Interviewer: A loop tyrosine stands out at this site on YjbR from Bacillales, beside strands bearing methionines. The target reads: MGHQQITSKEGLALVEKVRKLAMRLPEVAEQVDAFGHISFRVNDKPFVMMGEGREDGPTLSIKTLPTTQEYLLAQEHFYKTPYIGQHAWVSIVGENVTDWKAIESYLIEGYLRSAPKRLAKLVQAT

The starting minibinder reads: QSEEAVSMGLYLFIEEAADEMVERGATDEELRAVAREILKDPALARELEREILRIAEEKRARQ

The two are predicted to dock like this:
């Protein structure tokens, strides 16, 4: 059932940028879920997910620390991911993503929250 | 707030609930009971209906 929903040029470019950053981390797997979202996972736990609809551009959701979520929600473009925001997920529409160094740091943060201790130690020793 | 963020949030919420129940050793019957409780929430039911219709539209467009 996992036909991914992201087909626009902008959406595919967003996915490729995120894929390059996420795949630098050890044992990351890409998955398409039943709703058609693309996620990157470690230990089968998602730390970043992307989707795209007909009316909105591609959207990026990232698992963060609660303190990072608080900081990002004070920014203009980040918002709580509906239903799951209490678990420190935030979302941003792809056209508003401009600081890819910051995005990479949030991806690593989400990875570390999801990874088993062995992998977290390996990434943090970098 | 995009419709895709709502869709992703719903999926993540369901997956987290299932993961927590499996970790506690929940049976299939207990999982079904939780699913029934989730579907009683009209907001969640409407979002699931919207996703079903969206997926159907995508499949029709490919035919």
């Amino acid at each position: 059932m996992g036909h991914q929903q992201i087909t626009s040029k902008e959406g595919l470019a967003l996915v490729e940028k995120v894929r390059k950053l996420a795949m630098r981390l050890p044992e990351v797997a890409e998955q398409v879920d039943a709703f058609g979202h693309i996620s990157f996972r470690v230990n089968d736990k998602p730390f970043v997910m992307m989707g795209e609809g007909r009316e909105d551009g591609p959207t990026l959701s990232i698992k963060t620390l609660p303190t990072t979520q608080e900081y990002l929600l004070a920014q203009e473009h980040f918002y709580k991911t509906p239903y799951i925001g209490q678990h420190a997920w935030v979302s941003i529409v792809g056209e508003n993503v401009t600081d890819w160094k910051a995005i990479e740091s949030y991806l690593i943060e989400g990875y570390l929250r999801s990874a088993p201790k062995r992998l977290a130690k390996l990434v943090q020793a970098t | 707030q995009s419709e895709e963020a709502v869709s992703m949030g719903l999926y993540l919420f369901i997956e987290e609930a299932a993961d927590e129940m499996v970790e506690r050793g929940a049976t299939d019957e207990e999982l079904r009971a939780v699913a029934r409780e989730i579907l009683k929430d009209p907001a969640l039911a409407r979002e699931l209906e919207r996703e079903i219709l969206r997926i159907a539209e995508e499949k029709r467009a490919r035919q």

Designer: That is the target's Tyr83, and the binder's first helix lies across those strands. All structures and outcomes here are computed predictions, with no experimental measurement behind them.

Interviewer: The first candidate has proline in place of binder Glu23 and glutamine in place of Glu51, which graze target Lys45 and Phe35, respectively. Does it still hold on as well?

Designer: About as well, by prediction, so the starting design remains the parent, our best so far. Proline makes no lasting contact and glutamine still grazes Phe35, suggesting both positions are peripheral.

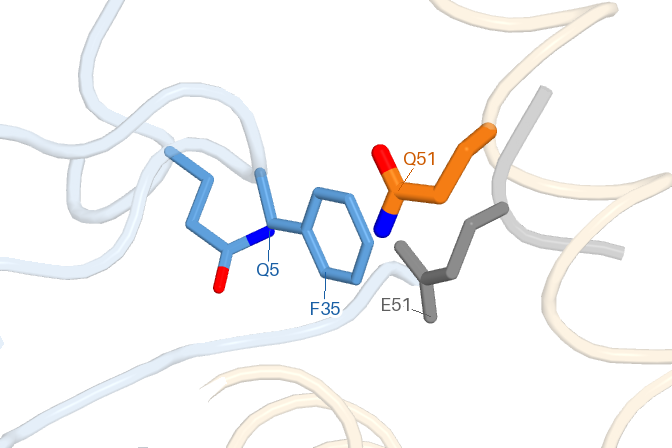
Glutamine in place of Glu51 near target Gln5 and Phe35, with the old side chain gray, the new orange and the target blue. In every panel, a dashed line is a polar contact in that particular model; only those that persist from model to model count as bonds in the text.

Interviewer: Binder Gln1 rests on target Tyr79 and Pro82; Glu4 lies along target Gly51 to Gly53, near Asp56. With methionine and arginine in their respective places, is binding stronger or weaker?

Designer: Weaker, as modelled. Methionine keeps the same partners, and arginine hydrogen-bonds to target His37 and Phe35's backbone, so the contacts don't explain the loss.

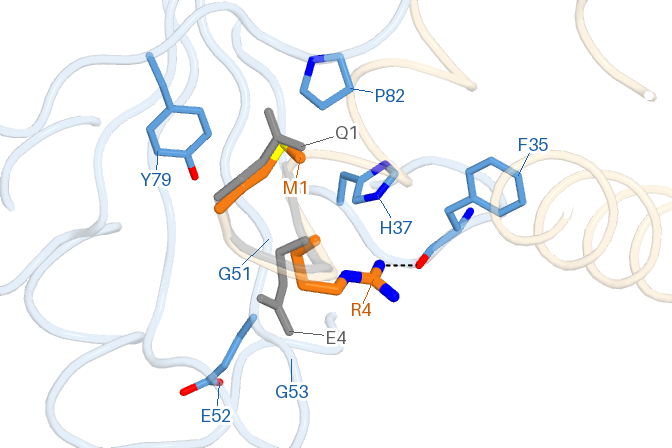
Arginine in place of Glu4 and methionine in place of Gln1, with target Phe35, His37 and Tyr79.

Interviewer: What comes of asparagine in place of Glu4 and isoleucine in place of Met8, which nestles among target His37, Met49, Met50, Gly51, Thr59 and Ser61?

Designer: No meaningful predicted shift. Asparagine hydrogen-bonds to the target backbone at Gly53 and Gly57, while isoleucine loses Gly51. A gain could be masking a loss.

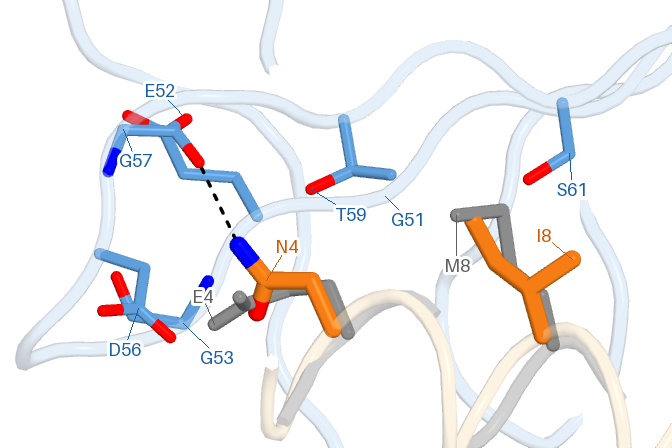
Isoleucine in place of Met8 and asparagine in place of Glu4, with target Gly51, Gly53 and Gly57.

Interviewer: Take phenylalanine in place of Glu3, valine in place of Glu4 and arginine in place of noncontacting Pro42. Glu3 sits near target Glu55, its backbone bonded to Asp56. Worse or better?

Designer: Better, the predictions say, and this becomes the parent. Valine lies against target Gly51, Glu52 and Asp56, phenylalanine brushes Asp56, and arginine stays clear. Removing two carboxylates beside an acidic loop probably eases repulsion, though no substitution is isolated.

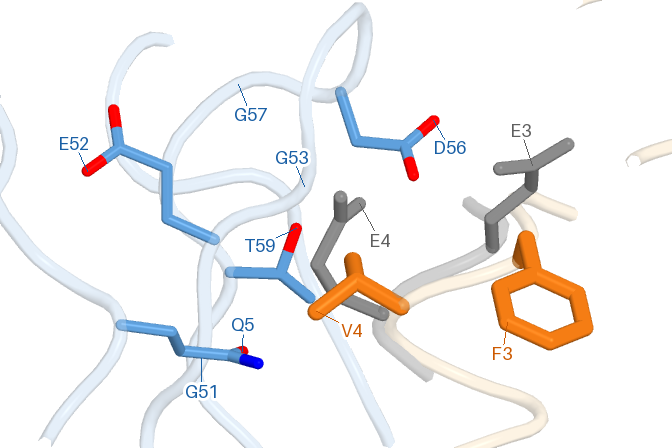
Valine in place of Glu4 and phenylalanine in place of Glu3, with target Gly51, Glu52 and Asp56.

Interviewer: Rate arginine in place of that Val4, tyrosine in place of Ser7 and isoleucine in place of Gly9. Ser7 hydrogen-bonds to target His37; Gly9 skims target Thr81 to Ile84.

Designer: It hurts predicted binding badly, and no reliable bound arrangement emerges. There may be no room for isoleucine where glycine sits, but all three substitutions add bulk.

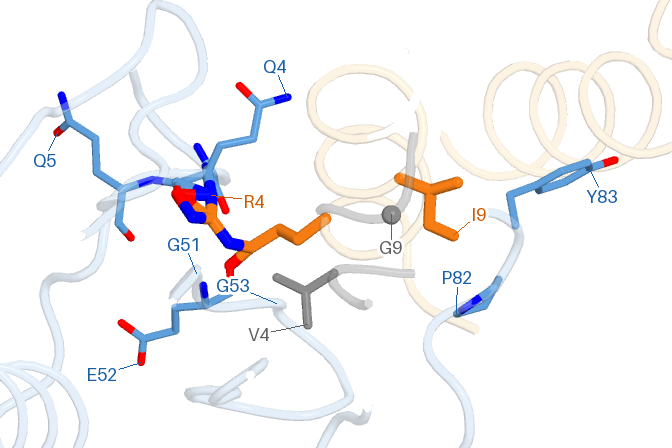
Arginine in place of Val4 and isoleucine in place of Gly9, with target Glu52, Pro82 and Tyr83.

Interviewer: Binder Leu10 touches target Phe35, Tyr11 touches Asp33 and Phe35, and Phe13 touches Tyr83. With valine, tryptophan and tyrosine in their respective places, does it bind more or less avidly?

Designer: Less avidly, by prediction. Valine meets Tyr83 instead, tryptophan hydrogen-bonds to Asp33, and tyrosine shifts to target Ile84. The rearranged packing may fit less snugly despite that bond.

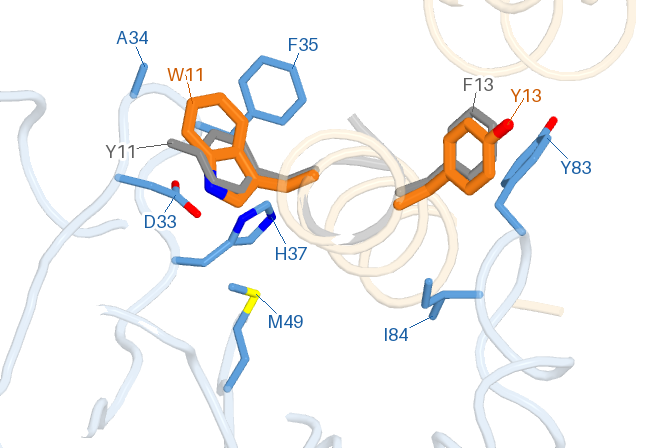
Tryptophan in place of Tyr11 and tyrosine in place of Phe13, with target Asp33, Phe35 and Ile84.

Interviewer: Neither Val34 nor Glu47 steadily touches the target in this parent. With phenylalanine in place of Val34 and alanine in place of Glu47, does it hold on as well?

Designer: Yes, and even better in the predictions, so both substitutions carry forward. Neither makes steady contact, though binder Ser2 gains a hydrogen bond to target Asp56 and binder Leu10 moves onto Tyr83. Better core packing or helix stability might be responsible.

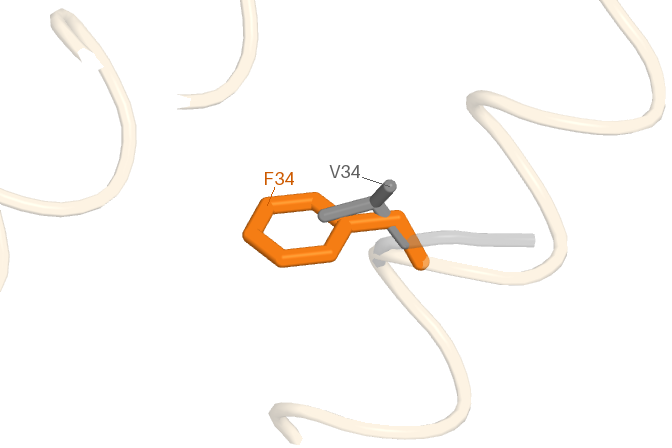
Phenylalanine in place of Val34, with no target residue close enough to draw.

Interviewer: Now glutamate in place of both Phe3 and Ala43, and leucine in place of Glu57. Only Ala43 has a contact, faintly, with target Tyr83. Stronger or weaker?

Designer: A weaker predicted binder. Glu43 leans on Tyr83 and leucine grazes target Arg54. Glu3 makes a backbone hydrogen bond to target Asp56 but brings like charges together, a plausible cost.

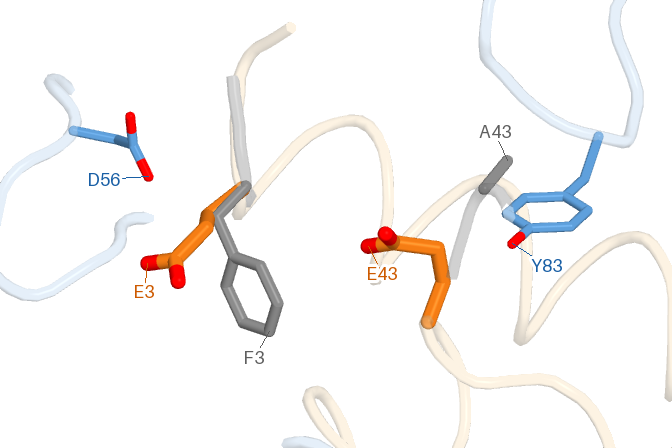
Glutamate in place of both Phe3 and Ala43, with target Asp56 and Tyr83.

Interviewer: What's the outcome of glutamate in place of noncontacting Phe3, with isoleucine in place of Met8 on the target's strands?

Designer: A reduction in computed binding. Glu3 again bonds through its backbone to target Asp56, while isoleucine loses target Thr59 and Ser61. The shorter, branched side chain probably lacks methionine's reach.

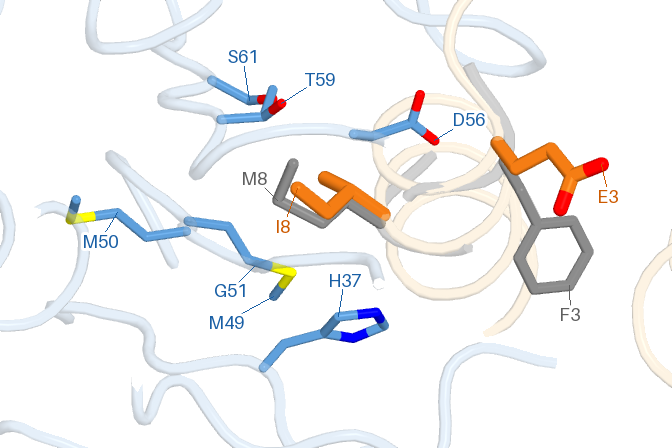
Isoleucine in place of Met8 and glutamate in place of Phe3, with target Asp56, Thr59 and Ser61.

Interviewer: And glutamate in place of Phe3 with lysine in place of Arg46, also without a target partner: worse or better?

Designer: Worse is the expectation. Lysine stays clear, Glu3 sits near target Asp56, and binder Arg54 loses its salt bridge to target Glu55. Since lysine is a conservative substitution, suspicion falls on the added acid.

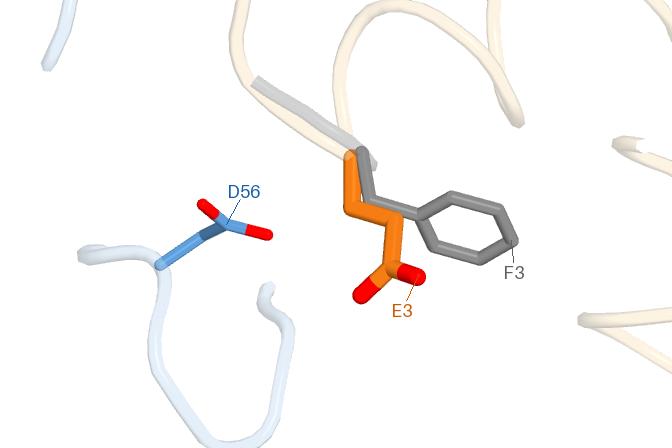
Glutamate in place of Phe3, with target Asp56.

Interviewer: Does it help or hurt to put isoleucine in place of strand-facing Met8 and glutamine in place of noncontacting Met21?

Designer: It hurts greatly, as modelled. Isoleucine loses target Thr59, and glutamine finds no target partner. A polar residue there might also unsettle the binder's own packing.

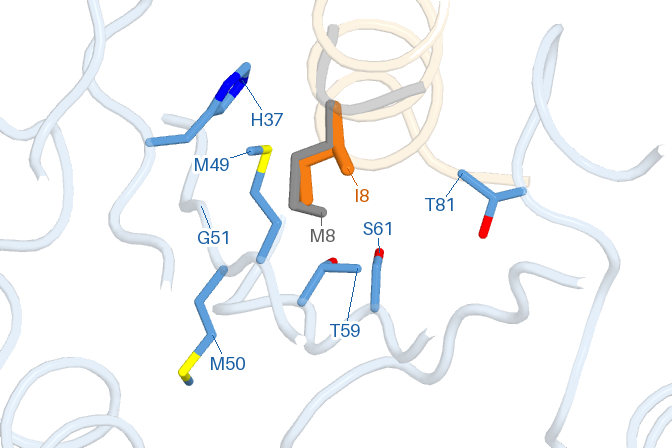
Isoleucine in place of Met8, with target His37, Met49 and Thr59.

Interviewer: Binder Val6 touches target Pro82, Leu44's backbone bonds to target Tyr83, and binder Arg54 pairs with target Glu55. With tryptophan, valine and aspartate in their respective places, is binding more or less avid?

Designer: Less avid, the predictions suggest. Tryptophan spans Pro82 and Tyr83, and valine touches Tyr83 without the hydrogen bond. Aspartate turns a salt bridge into likely repulsion, which may outweigh the added packing.

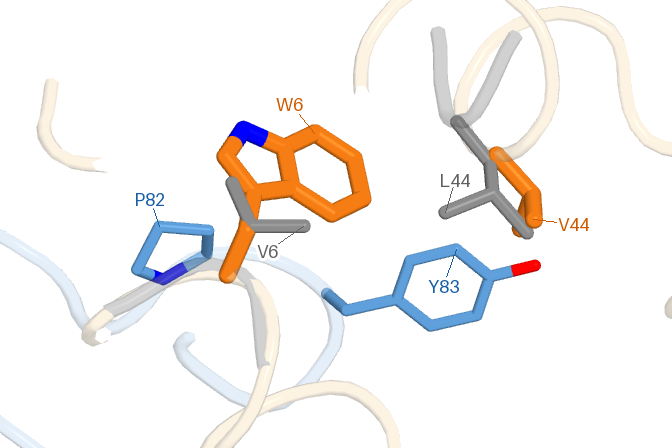
Tryptophan in place of Val6 and valine in place of Leu44, with target Pro82 and Tyr83.

Interviewer: With glutamate in place of Phe3 and serine in place of Asp19, neither currently engaging the target, does the candidate hold on as well?

Designer: No, it is predicted to hold less well. Serine makes no steady contact, and Glu3 again approaches target Asp56. Every candidate restoring that glutamate has lost ground, which points to the acidic loop disfavoring it.

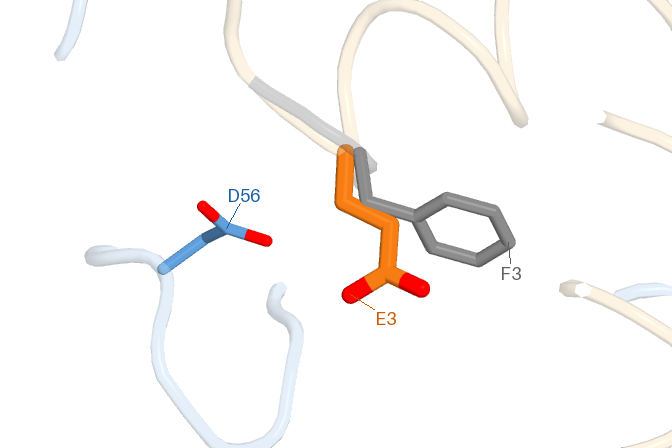
Glutamate in place of Phe3, beside target Asp56.

Interviewer: Consider threonine in place of Met8, on the strands, and tyrosine in place of both Leu10 and binder Arg54, partners of target Tyr83 and Glu55. Stronger or weaker?

Designer: Far weaker, by prediction. Threonine packs only against target Met49, with a backbone bond to His37. Tyr10 touches target Phe35 and Tyr83, while Tyr54 meets the target's Arg54. Losing both methionine's packing and the salt bridge probably matters.

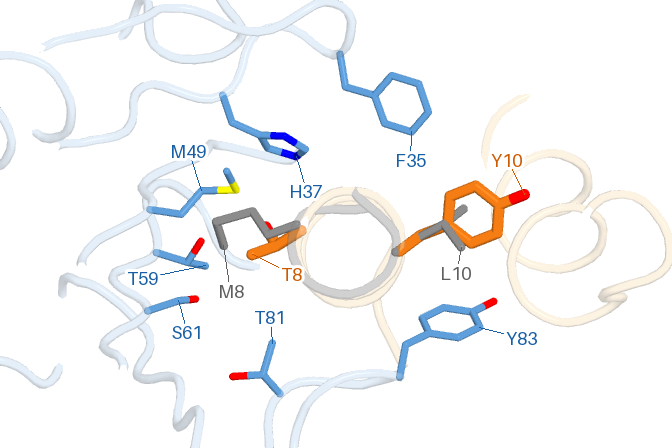
Threonine in place of Met8 and tyrosine in place of Leu10, with target Phe35, Met49 and Tyr83.

Interviewer: What follows from serine in place of Gly9, which skims the target's Tyr83 loop, and lysine in place of the binder's salt-bridging Arg54?

Designer: A large predicted reduction, with no dependable placement on the target. Lysine keeps the charge, so I suspect even serine is too big at position 9.

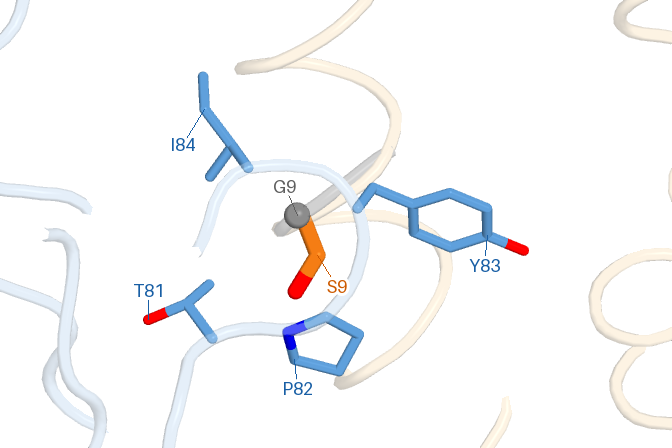
Serine in place of Gly9, with target Thr81, Pro82, Tyr83 and Ile84.

Interviewer: Does binding get worse or better with isoleucine in place of Met8, against the strands, and leucine in place of noncontacting Ala17?

Designer: Much worse, as computed. Isoleucine again loses target Thr59. Leucine has no target partner but might crowd the binder's helices; the contacts alone don't explain so large a drop.

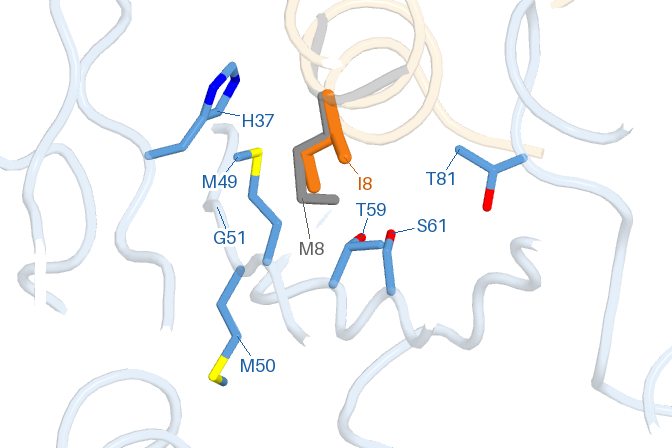
Isoleucine in place of Met8, with target Met50, Thr59 and Ser61.

Interviewer: Rate tryptophan in place of Gln1, tyrosine in place of Gly9 and phenylalanine in place of Asp41. Gln1 touches target Pro82, Gly9 skims that loop, and Asp41 hydrogen-bonds to Tyr83.

Designer: It hurts severely in the predictions, leaving no trustworthy complex. Despite the accompanying substitutions, every Gly9 replacement has ended this way, suggesting the helix must sit very close.

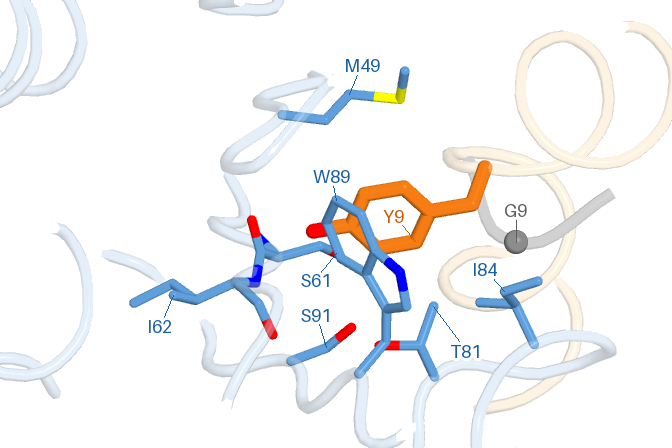
Tyrosine in place of Gly9, laid onto the parent's pose, with target Met49, Thr81, Ile84 and Trp89.

Interviewer: After threonine in place of noncontacting Leu39 and phenylalanine in place of Leu44, whose backbone bonds to target Tyr83, does it bind more or less avidly?

Designer: Less avidly, as modelled. Neither new residue holds a target contact, so that bond is gone. Altered packing between the binder's helices may displace the backbone.

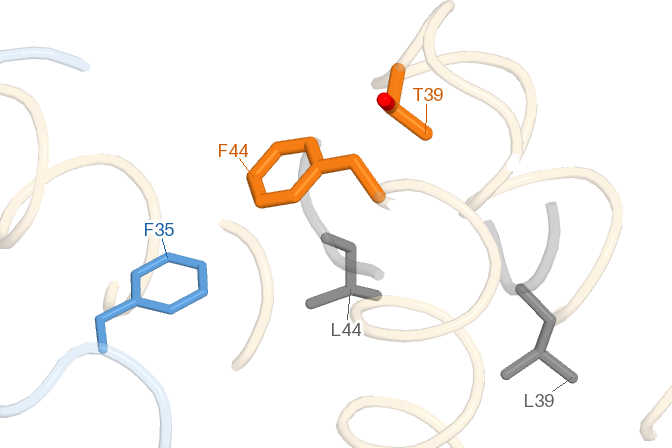
Phenylalanine in place of Leu44 and threonine in place of Leu39, with target Phe35 and the parent laid onto the new pose.

Interviewer: Which design comes out best overall?

Designer: The one with phenylalanine in place of Glu3, valine in place of Glu4, phenylalanine in place of Val34, arginine in place of Pro42 and alanine in place of Glu47. Its interface is confidently modelled, and it is predicted to bind far better than the start. It reads: QSFVAVSMGLYLFIEEAADEMVERGATDEELRAFAREILKDRALARALEREILRIAEEKRARQ

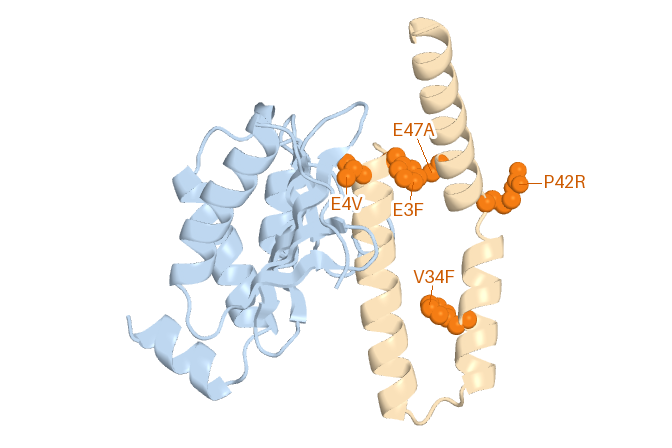
The final complex, target pale blue and binder pale orange, with side chains that differ from the start as orange spheres.

Interviewer: So what does this target want from a binder?

Designer: The predictions favor a close-lying helix with glycine at 9 and a long, flexible methionine at 8, reaching target His37, Met49, Met50, Thr59 and Ser61. Binder Leu12 rests on target Met49 and Trp89, and Glu15 pairs with target Arg41, though neither is varied here. Binder Tyr11 covers target Phe35, while Leu10, Phe13, Asp41 and the Leu44 backbone surround target Tyr83.

Beside the target's acidic loop, they favor uncharged residues at binder positions 3 and 4, and arginine at 54. They disfavor acids there, any side chain at 9 and, usually, a shorter one at 8. Positions away from the interface seem to matter too, but since the substitutions come in groups, each preference remains an inference.